# Side-chain swaps in a minibinder for an actinomycete VOC domain

The target, a VOC domain-containing protein from Actinomycetes: MSPNALWLPYQVSDVDSAVRYFTDHIGLSQVDEWRRDGEHGAVLRVADGAYLEFVSPQMGSQPETVVPLAFELSSVREVDELFIRWSPSDEDIVHRPHTYPRGHYGFELRGGPAGAHVMVWSES

The starting minibinder, 89 residues long: GDDDDFFDDYYEQPVSFNVPYEGDDEDAALAKGRAAAERVRIVLRILYRMQIEARGRSDLVAEVEPSVRLNPEEKQVKKSFLIVIEPEN

Structure prediction before any mutation:
Amino acid sequence: MSPNALWLPYQVSDVDSAVRYFTDHIGLSQVDEWRRDGEHGAVLRVADGAYLEFVSPQMGSQPETVVPLAFELSSVREVDELFIRWSPSDEDIVHRPHTYPRGHYGFELRGGPAGAHVMVWSES
Amino acid sequence: GDDDDFFDDYYEQPVSFNVPYEGDDEDAALAKGRAAAERVRIVLRILYRMQIEARGRSDLVAEVEPSVRLNPEEKQVKKSFLIVIEPEN
Repeated sequence: MSPNALWLPYQVSDVDSAVRYFTDHIGLSQVDEWRRDGEHGAVLRVADGAYLEFVSPQMGSQPETVVPLAFELSSVREVDELFIRWSPSDEDIVHRPHTYPRGHYGFELRGGPAGAHVMVWSES
Repeated sequence: GDDDDFFDDYYEQPVSFNVPYEGDDEDAALAKGRAAAERVRIVLRILYRMQIEARGRSDLVAEVEPSVRLNPEEKQVKKSFLIVIEPEN
């Protein structure tokens, strides 16, 4: 598999502070920001194909793993096909393929190496 | 809940992804890929160190070893990272 992008989604209580840390000290550029339904989020480009995302904790369901890994695929079809080929056990499924409230289509599994959660998604 | 695996004395996580490149200058593509990989390495290291501190494991350190390779057949630059968490010396 050759993912189009690596996403590093991270839940933080103060999105503005997290963004400033990386823009001021590491020199990353913010490429997106949103505020809706009490959720605050931002996306920083780490490099071509690599993104760091901060989201406020009001959603409350971020897995307590070391660092969650999120992979963007090119299409809804590729997400569905990967889920079928992966054939995860029911106990490993956090979310089956579905449309997230932001309009992304994807799935999430638990039980990866060292307990990591893995997300796979696409624009829909 | 299921964060027990992070508390082991040693942890490795490989991560990789591909990005297309243009043109025939492989040295330039590698140089660009290495610069991008360094930025990703820094961010991964910061994130893993934050998780170590959040779990109270100041006895551990996180390092990230990057590797960059061209695939000319696919016109891709593969960026690979080995995240290693282990006890501090």

The target site combines strand residues such as L6, L8, Y10, V46, L69 and F71 with helical Y21, F22 and I26. Loops around P3, D48, V67 and A114 border it. All structures and changes in binding described here come from computation, not experiment.

Each mutant is made from, and compared with, the best design so far, called the reference. Swaps always refer to the binder. The first reference is the starting design, which has no reliable placement on the target.

## 1. R39W

R39W, compared with the reference, is predicted to reduce affinity for the target. The swap exchanges a flexible, charged side chain in the binder's first helix for a bulky aromatic one. Neither version docks convincingly, so contacts cannot explain the difference. R39 stays.

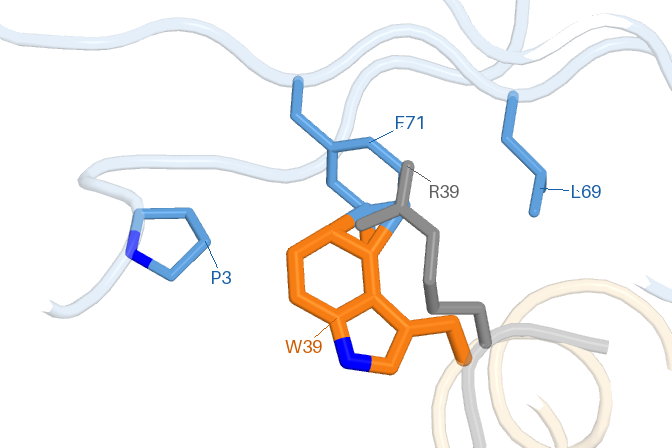
R39W near target P3, L69 and F71, with the old binder overlaid on the new pose, the old side chain gray, the new one orange and target residues blue. Throughout, dashed lines are the polar contacts of just the one model drawn; the discussion ignores those that don't recur across predictions.

## 2. F6V/L47F

Under F6V/L47F, predicted binding is worse. The binder loses an aromatic ring from a loop and gains one in its first helix. With no dependable pose before or after, neither swap can be singled out, and both are dropped.

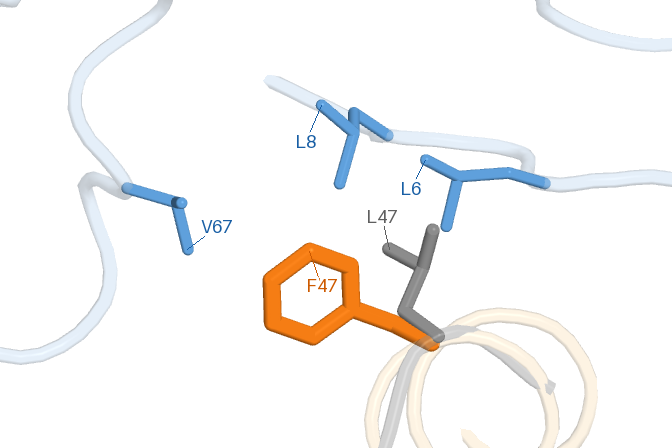
L47F near target L6, L8 and V67, with the old binder overlaid on the new pose.

## 3. Q13F

The Q13F mutant looks like an improvement in predicted binding. The binder now takes a defined position, with F13 on its first strand resting against target P113 and A114. Proline and alanine offer nonpolar surface, which plausibly suits a phenyl ring better than glutamine's amide. This mutant becomes the reference.

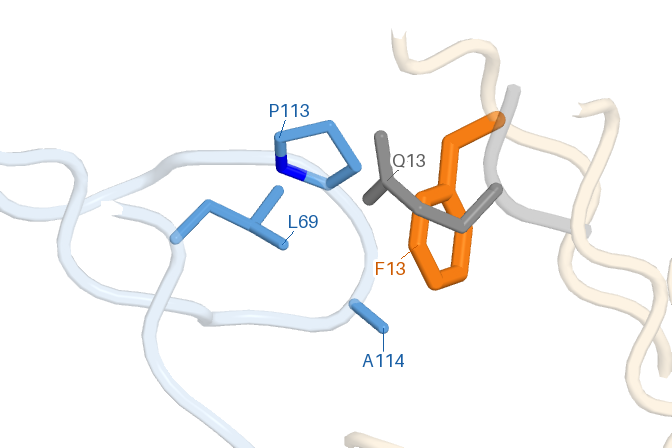
Q13F with target L69, P113 and A114.

## 4. R39L

R39L is predicted to reduce affinity. In the reference, binder R39 hydrogen-bonds to the backbone of target G27 and V46; the leucine mutant has no reliable pose. Like tryptophan before it, leucine lacks arginine's long reach and multiple hydrogen-bond donors, a likely reason to keep R39.

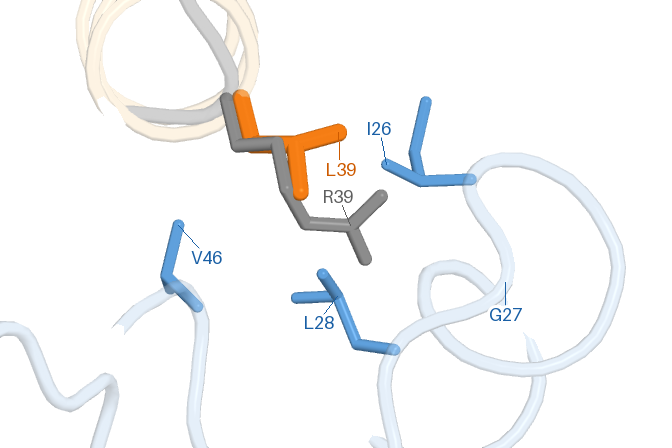
R39L with target I26, G27, L28 and V46.

## 5. F6N/I46L

With F6N/I46L, predicted binding is much better. Binder F6 lies against target V66 and A114, whereas N6 makes no lasting contact. In the binder's helix, I46 meets target F22 and I26, while L46 meets Y21 and F22.

Leucine generally suits a helix better than β-branched isoleucine and may fit these aromatic rings more comfortably. The gain cannot be assigned to either swap alone, however. Both enter the reference.

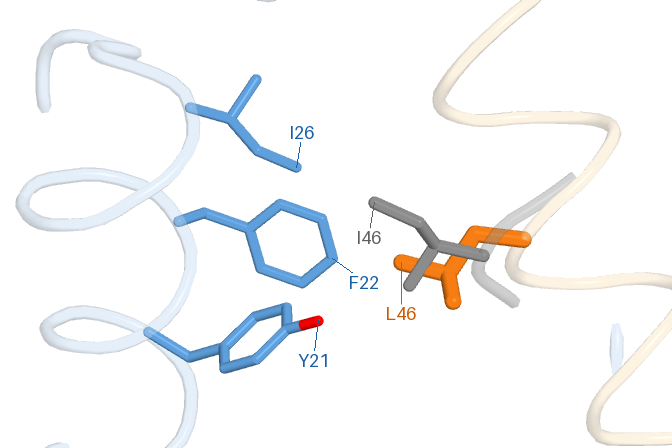
I46L with target Y21, F22 and I26.

## 6. F17T/I85V

The F17T/I85V mutant looks like a large step backward in predicted binding, and its placement becomes uncertain. In the reference, binder F17 nestles among target P3, A5, L6, G49 and A50, while binder I85 only grazes target A114. Small, polar threonine could hardly cover the same surface as the ring. That makes F17T the natural suspect, though the pair does not isolate it. Neither swap is kept.

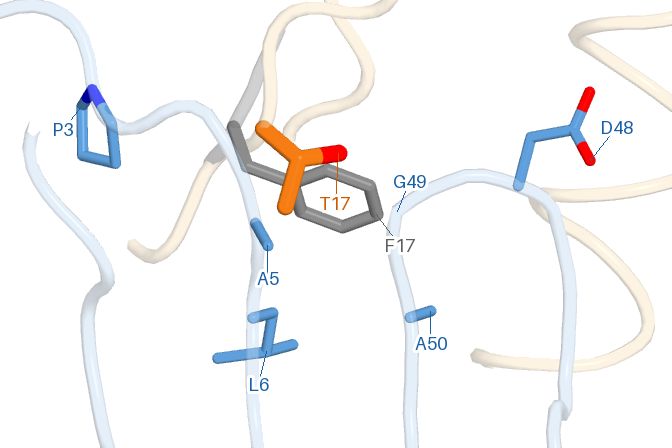
F17T overlaid on the earlier design's pose, with target P3, A5, L6, D48, G49 and A50.

## 7. L47R/Y48F

L47R/Y48F is predicted to reduce affinity sharply. Binder L47 sits against target L8, Y10 and V67, and binder Y48 also leans on V67. The mutant no longer docks reliably. Placing a charge on this hydrophobic patch is probably costly, although the loss of the tyrosine hydroxyl may contribute. The reference stands.

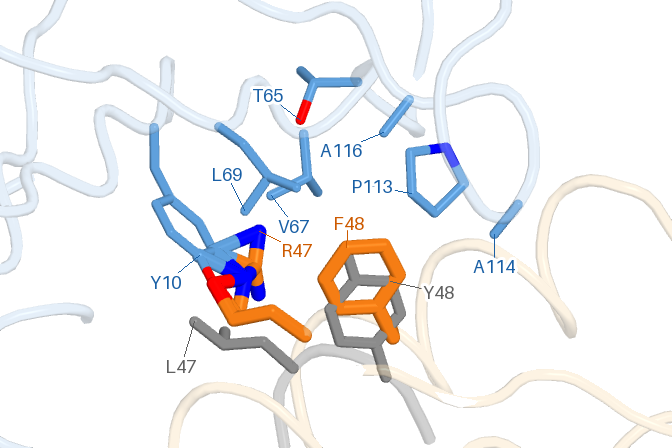
L47R and Y48F with target Y10, T65, V67, L69, P113, A114 and A116.

## 8. L47H/R55K

Under L47H/R55K, predicted binding is far worse, and no trustworthy pose remains. Histidine puts a polar ring where leucine meets target L8, Y10 and V67. Binder R55 only brushes target A114 and G115, and lysine preserves its charge. L47H is thus the likelier cause, but the effects are not separated. Both swaps are discarded.

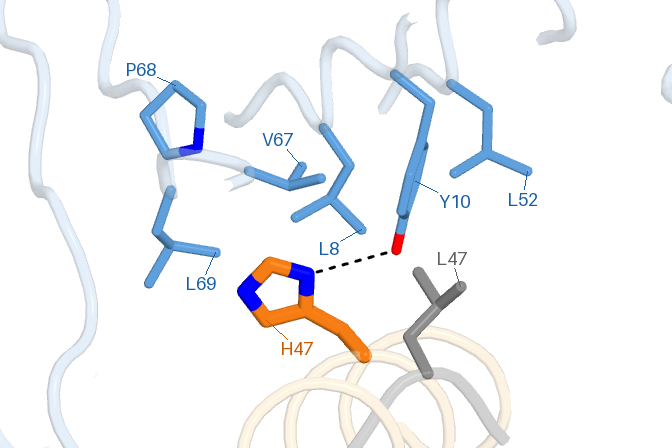
L47H with target L8, Y10, L52, V67, P68 and L69.

## 9. N18E

The N18E mutant looks like a step backward in predicted binding. Binder N18 hydrogen-bonds to target S2, and its backbone pairs with that of target P3. E18 keeps the backbone bond but merely rests against S2. The shorter, neutral amide seems better placed to bond with the serine, and N18 is retained.

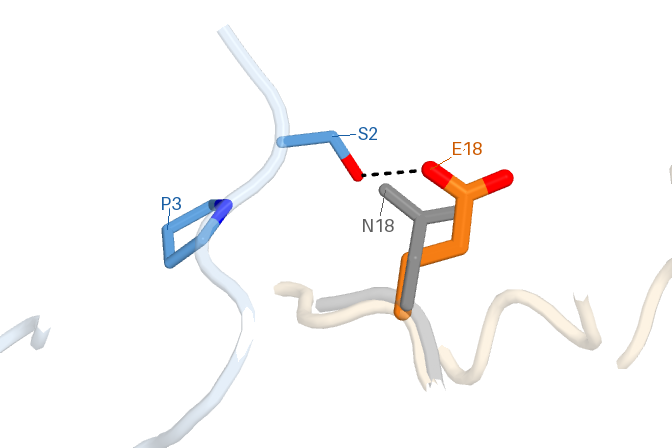
N18E with target S2 and P3.

## 10. N18L/L47A

N18L/L47A is predicted to weaken binding greatly, leaving the pose unresolved. A leucine side chain cannot reproduce the hydrogen bond from binder N18 to target S2. Alanine, meanwhile, removes most of the side chain that reaches target L8, Y10 and V67. Either loss could matter, and neither swap is carried forward.

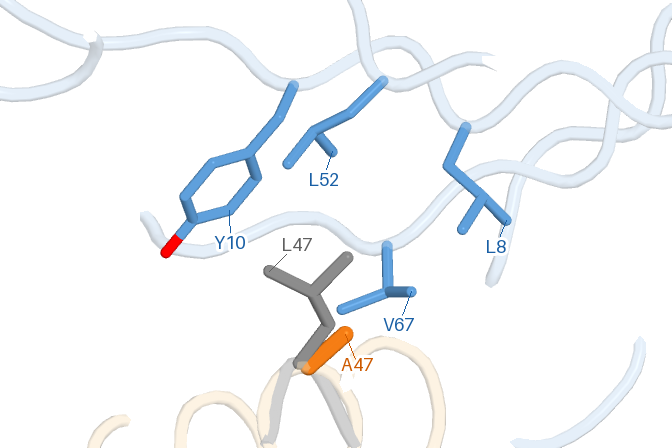
L47A overlaid on the earlier design's pose, with target L8, Y10, L52 and V67.

## 11. V19R/V43F

With V19R/V43F, predicted binding is much worse. Binder V19 lies against target D48, and binder V43 against target V46; the mutant finds no dependable placement. Arginine might seem a natural partner for the aspartate, but both swaps add considerable bulk where valine already makes contact. Crowding at either position is a possible explanation. Both valines stay.

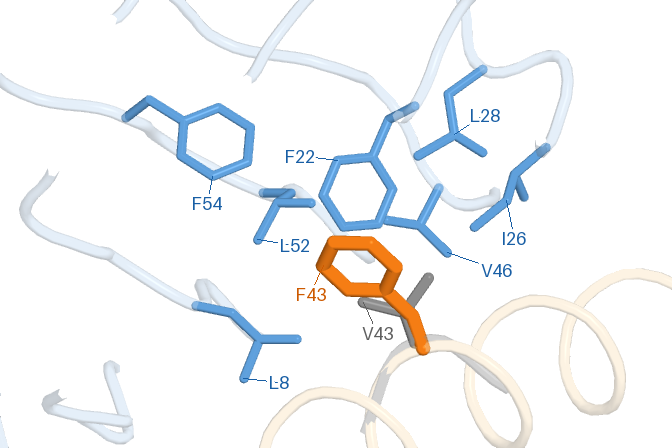
V43F overlaid on the earlier design's pose, with target L8, F22, I26, L28, V46, L52 and F54.

## 12. L47Q

The L47Q mutant looks like a major setback for predicted binding. This swap alone is enough to unsettle the pose. Glutamine is close to leucine in size, but brings a polar amide to target L8, Y10 and V67. Taken with the unfavorable mutants carrying phenylalanine, arginine, histidine or alanine here, it suggests a need for both leucine's nonpolar character and its shape. L47 remains.

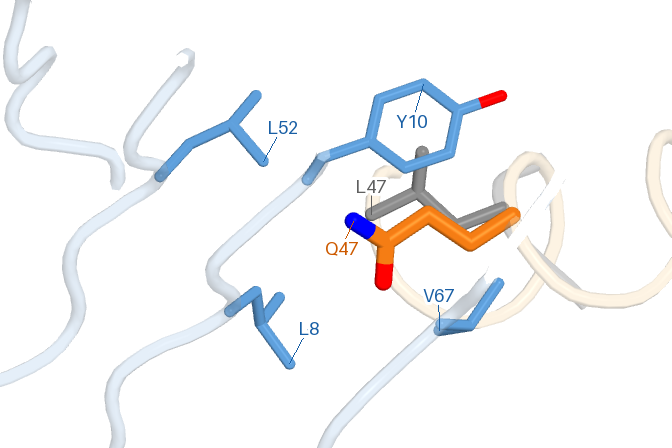
L47Q overlaid on the earlier design's pose, with target L8, Y10, L52 and V67.

## 13. L46I/L47S

L46I/L47S is predicted to reduce affinity severely, and the docking becomes unreliable. The first swap restores the original isoleucine where binder L46 meets target Y21 and F22. The second leaves a small, polar serine facing target L8, Y10 and V67. Since an earlier reference docks with I46, serine is the more probable culprit. Both leucines are kept.

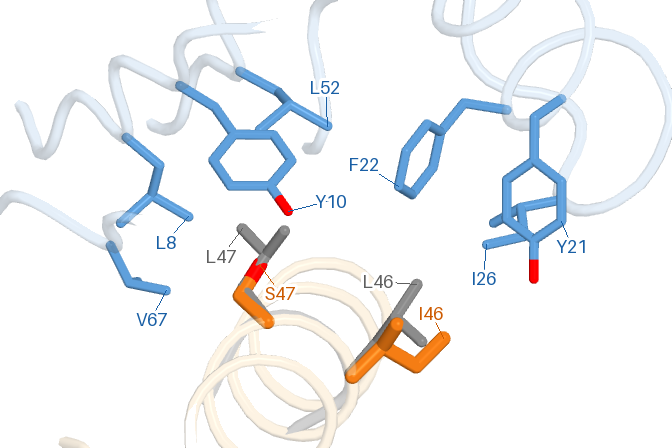
L47S and L46I overlaid on the earlier design's pose, with target L8, Y10, Y21, F22, I26, L52 and V67.

## 14. I85K

Under I85K, predicted binding is far worse, with no clear pose. The faint contact between binder I85 and target A114 does not explain so large an effect. Isoleucine may instead support the binder's own fold from its third strand. If so, I85V could also have contributed to the earlier F17T/I85V result. I85 stays.

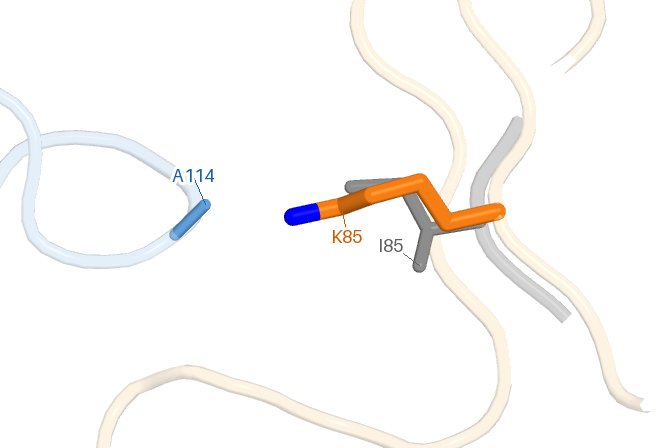
I85K with target A114.

## 15. P14A/R55M

The P14A/R55M mutant looks like a large improvement in predicted binding. Neither new side chain holds a steady contact with the target. Binder P14 has none to lose, and R55 gives up only its glancing touch on target A114 and G115.

The contacts shift elsewhere along the helix. Binder V43 gains target L28, binder L46 gains target I26, and binder L47 gains target F22 while leaving L8 and V67. Binder R39 loses its bond to the target G27 backbone.

Removing proline may relax the binder's first strand, or methionine may help seat the helix; the pair does not distinguish these ideas. Both swaps join the reference.

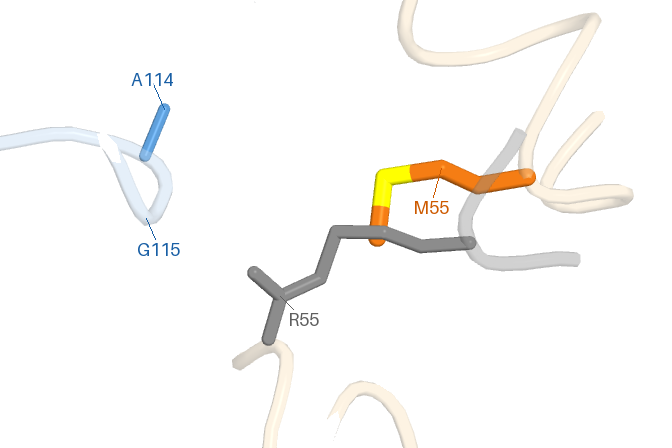
R55M with target A114 and G115.

## 16. Y48W

Y48W is predicted to reduce affinity markedly. Binder Y48 rests on target V67, whereas W48 reaches target L69, A114 and A116. Binder L47 also regains target L8, but binder Q51 loses its hydrogen bond to the target A114 backbone. The larger ring may disturb that polar contact, at a cost the added packing does not repay. Y48 is retained.

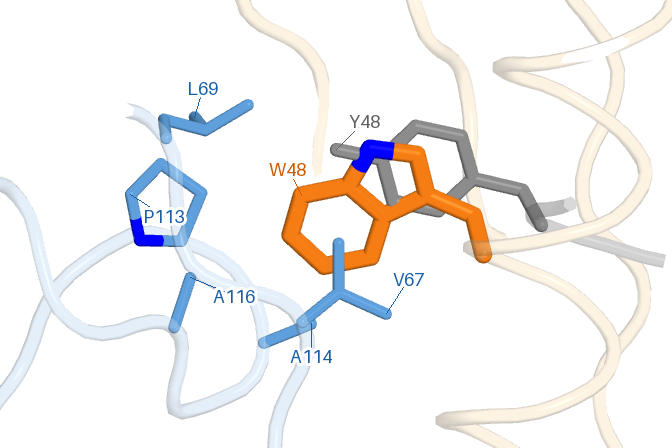
Y48W with target V67, L69, P113, A114 and A116.

## 17. V19F

With V19F, predicted binding is much worse. Binder V19 fits against target D48, while the phenylalanine mutant has no settled position. The mutant carrying arginine here also fares poorly, which suggests little room for a large side chain, charged or not. The reference is unchanged.

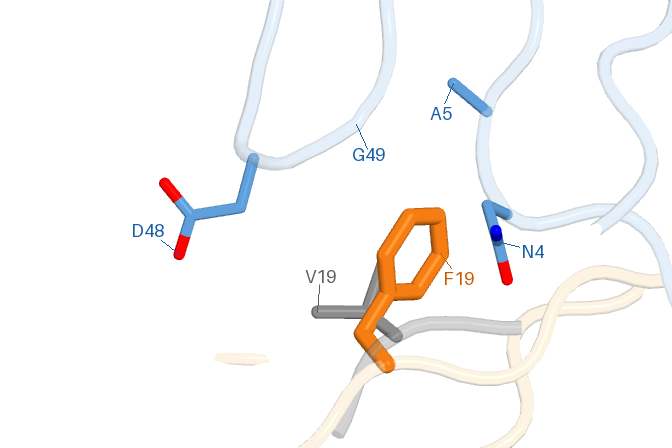
V19F with target N4, A5, D48 and G49.

## The resulting design

The best design carries F6N/Q13F/P14A/I46L/R55M. It is predicted to bind far better than the start, through a confidently modelled interface.

Its sequence: GDDDDNFDDYYEFAVSFNVPYEGDDEDAALAKGRAAAERVRIVLRLLYRMQIEAMGRSDLVAEVEPSVRLNPEEKQVKKSFLIVIEPEN

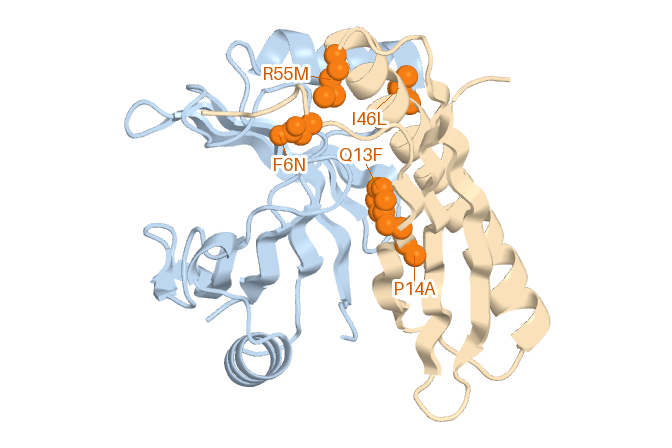
The whole final complex, with the target pale blue, the binder pale orange and side chains that differ from the start shown as orange spheres.

## What the target wants

The predictions favor a largely nonpolar face built from one strand and one helix. On the binder's strand, aromatic F13 covers target P113, and F17 fills the area around target P3, A5, L6, G49 and A50. Asparagine is preferred at binder position 18, whose backbone pairs with target P3, and compact valine at 19, beside target D48. Binder V15 meets target L69 and F71, and binder F7 and Y11 meet target A114, though these positions are untested.

On the helix, the favored side chains are mostly aliphatic. Binder V40 and V43 contact target V46, with V43 also reaching target L28. Binder L44 meets target L8, binder L46 meets target I26, and binder L47 meets target Y10 and F22. Tyrosine at binder position 48 rests on target V67. The helix also bonds to the target backbone, from binder R39 to V46 and from binder Q51 to V67 and A114.

The predictions discourage polar or differently sized replacements for binder L47, extra bulk at 19 or 48, hydrophobic replacements for R39, and lysine at 85. They favor keeping N6, A14 and M55, each introduced as part of a pair, although none steadily touches the target.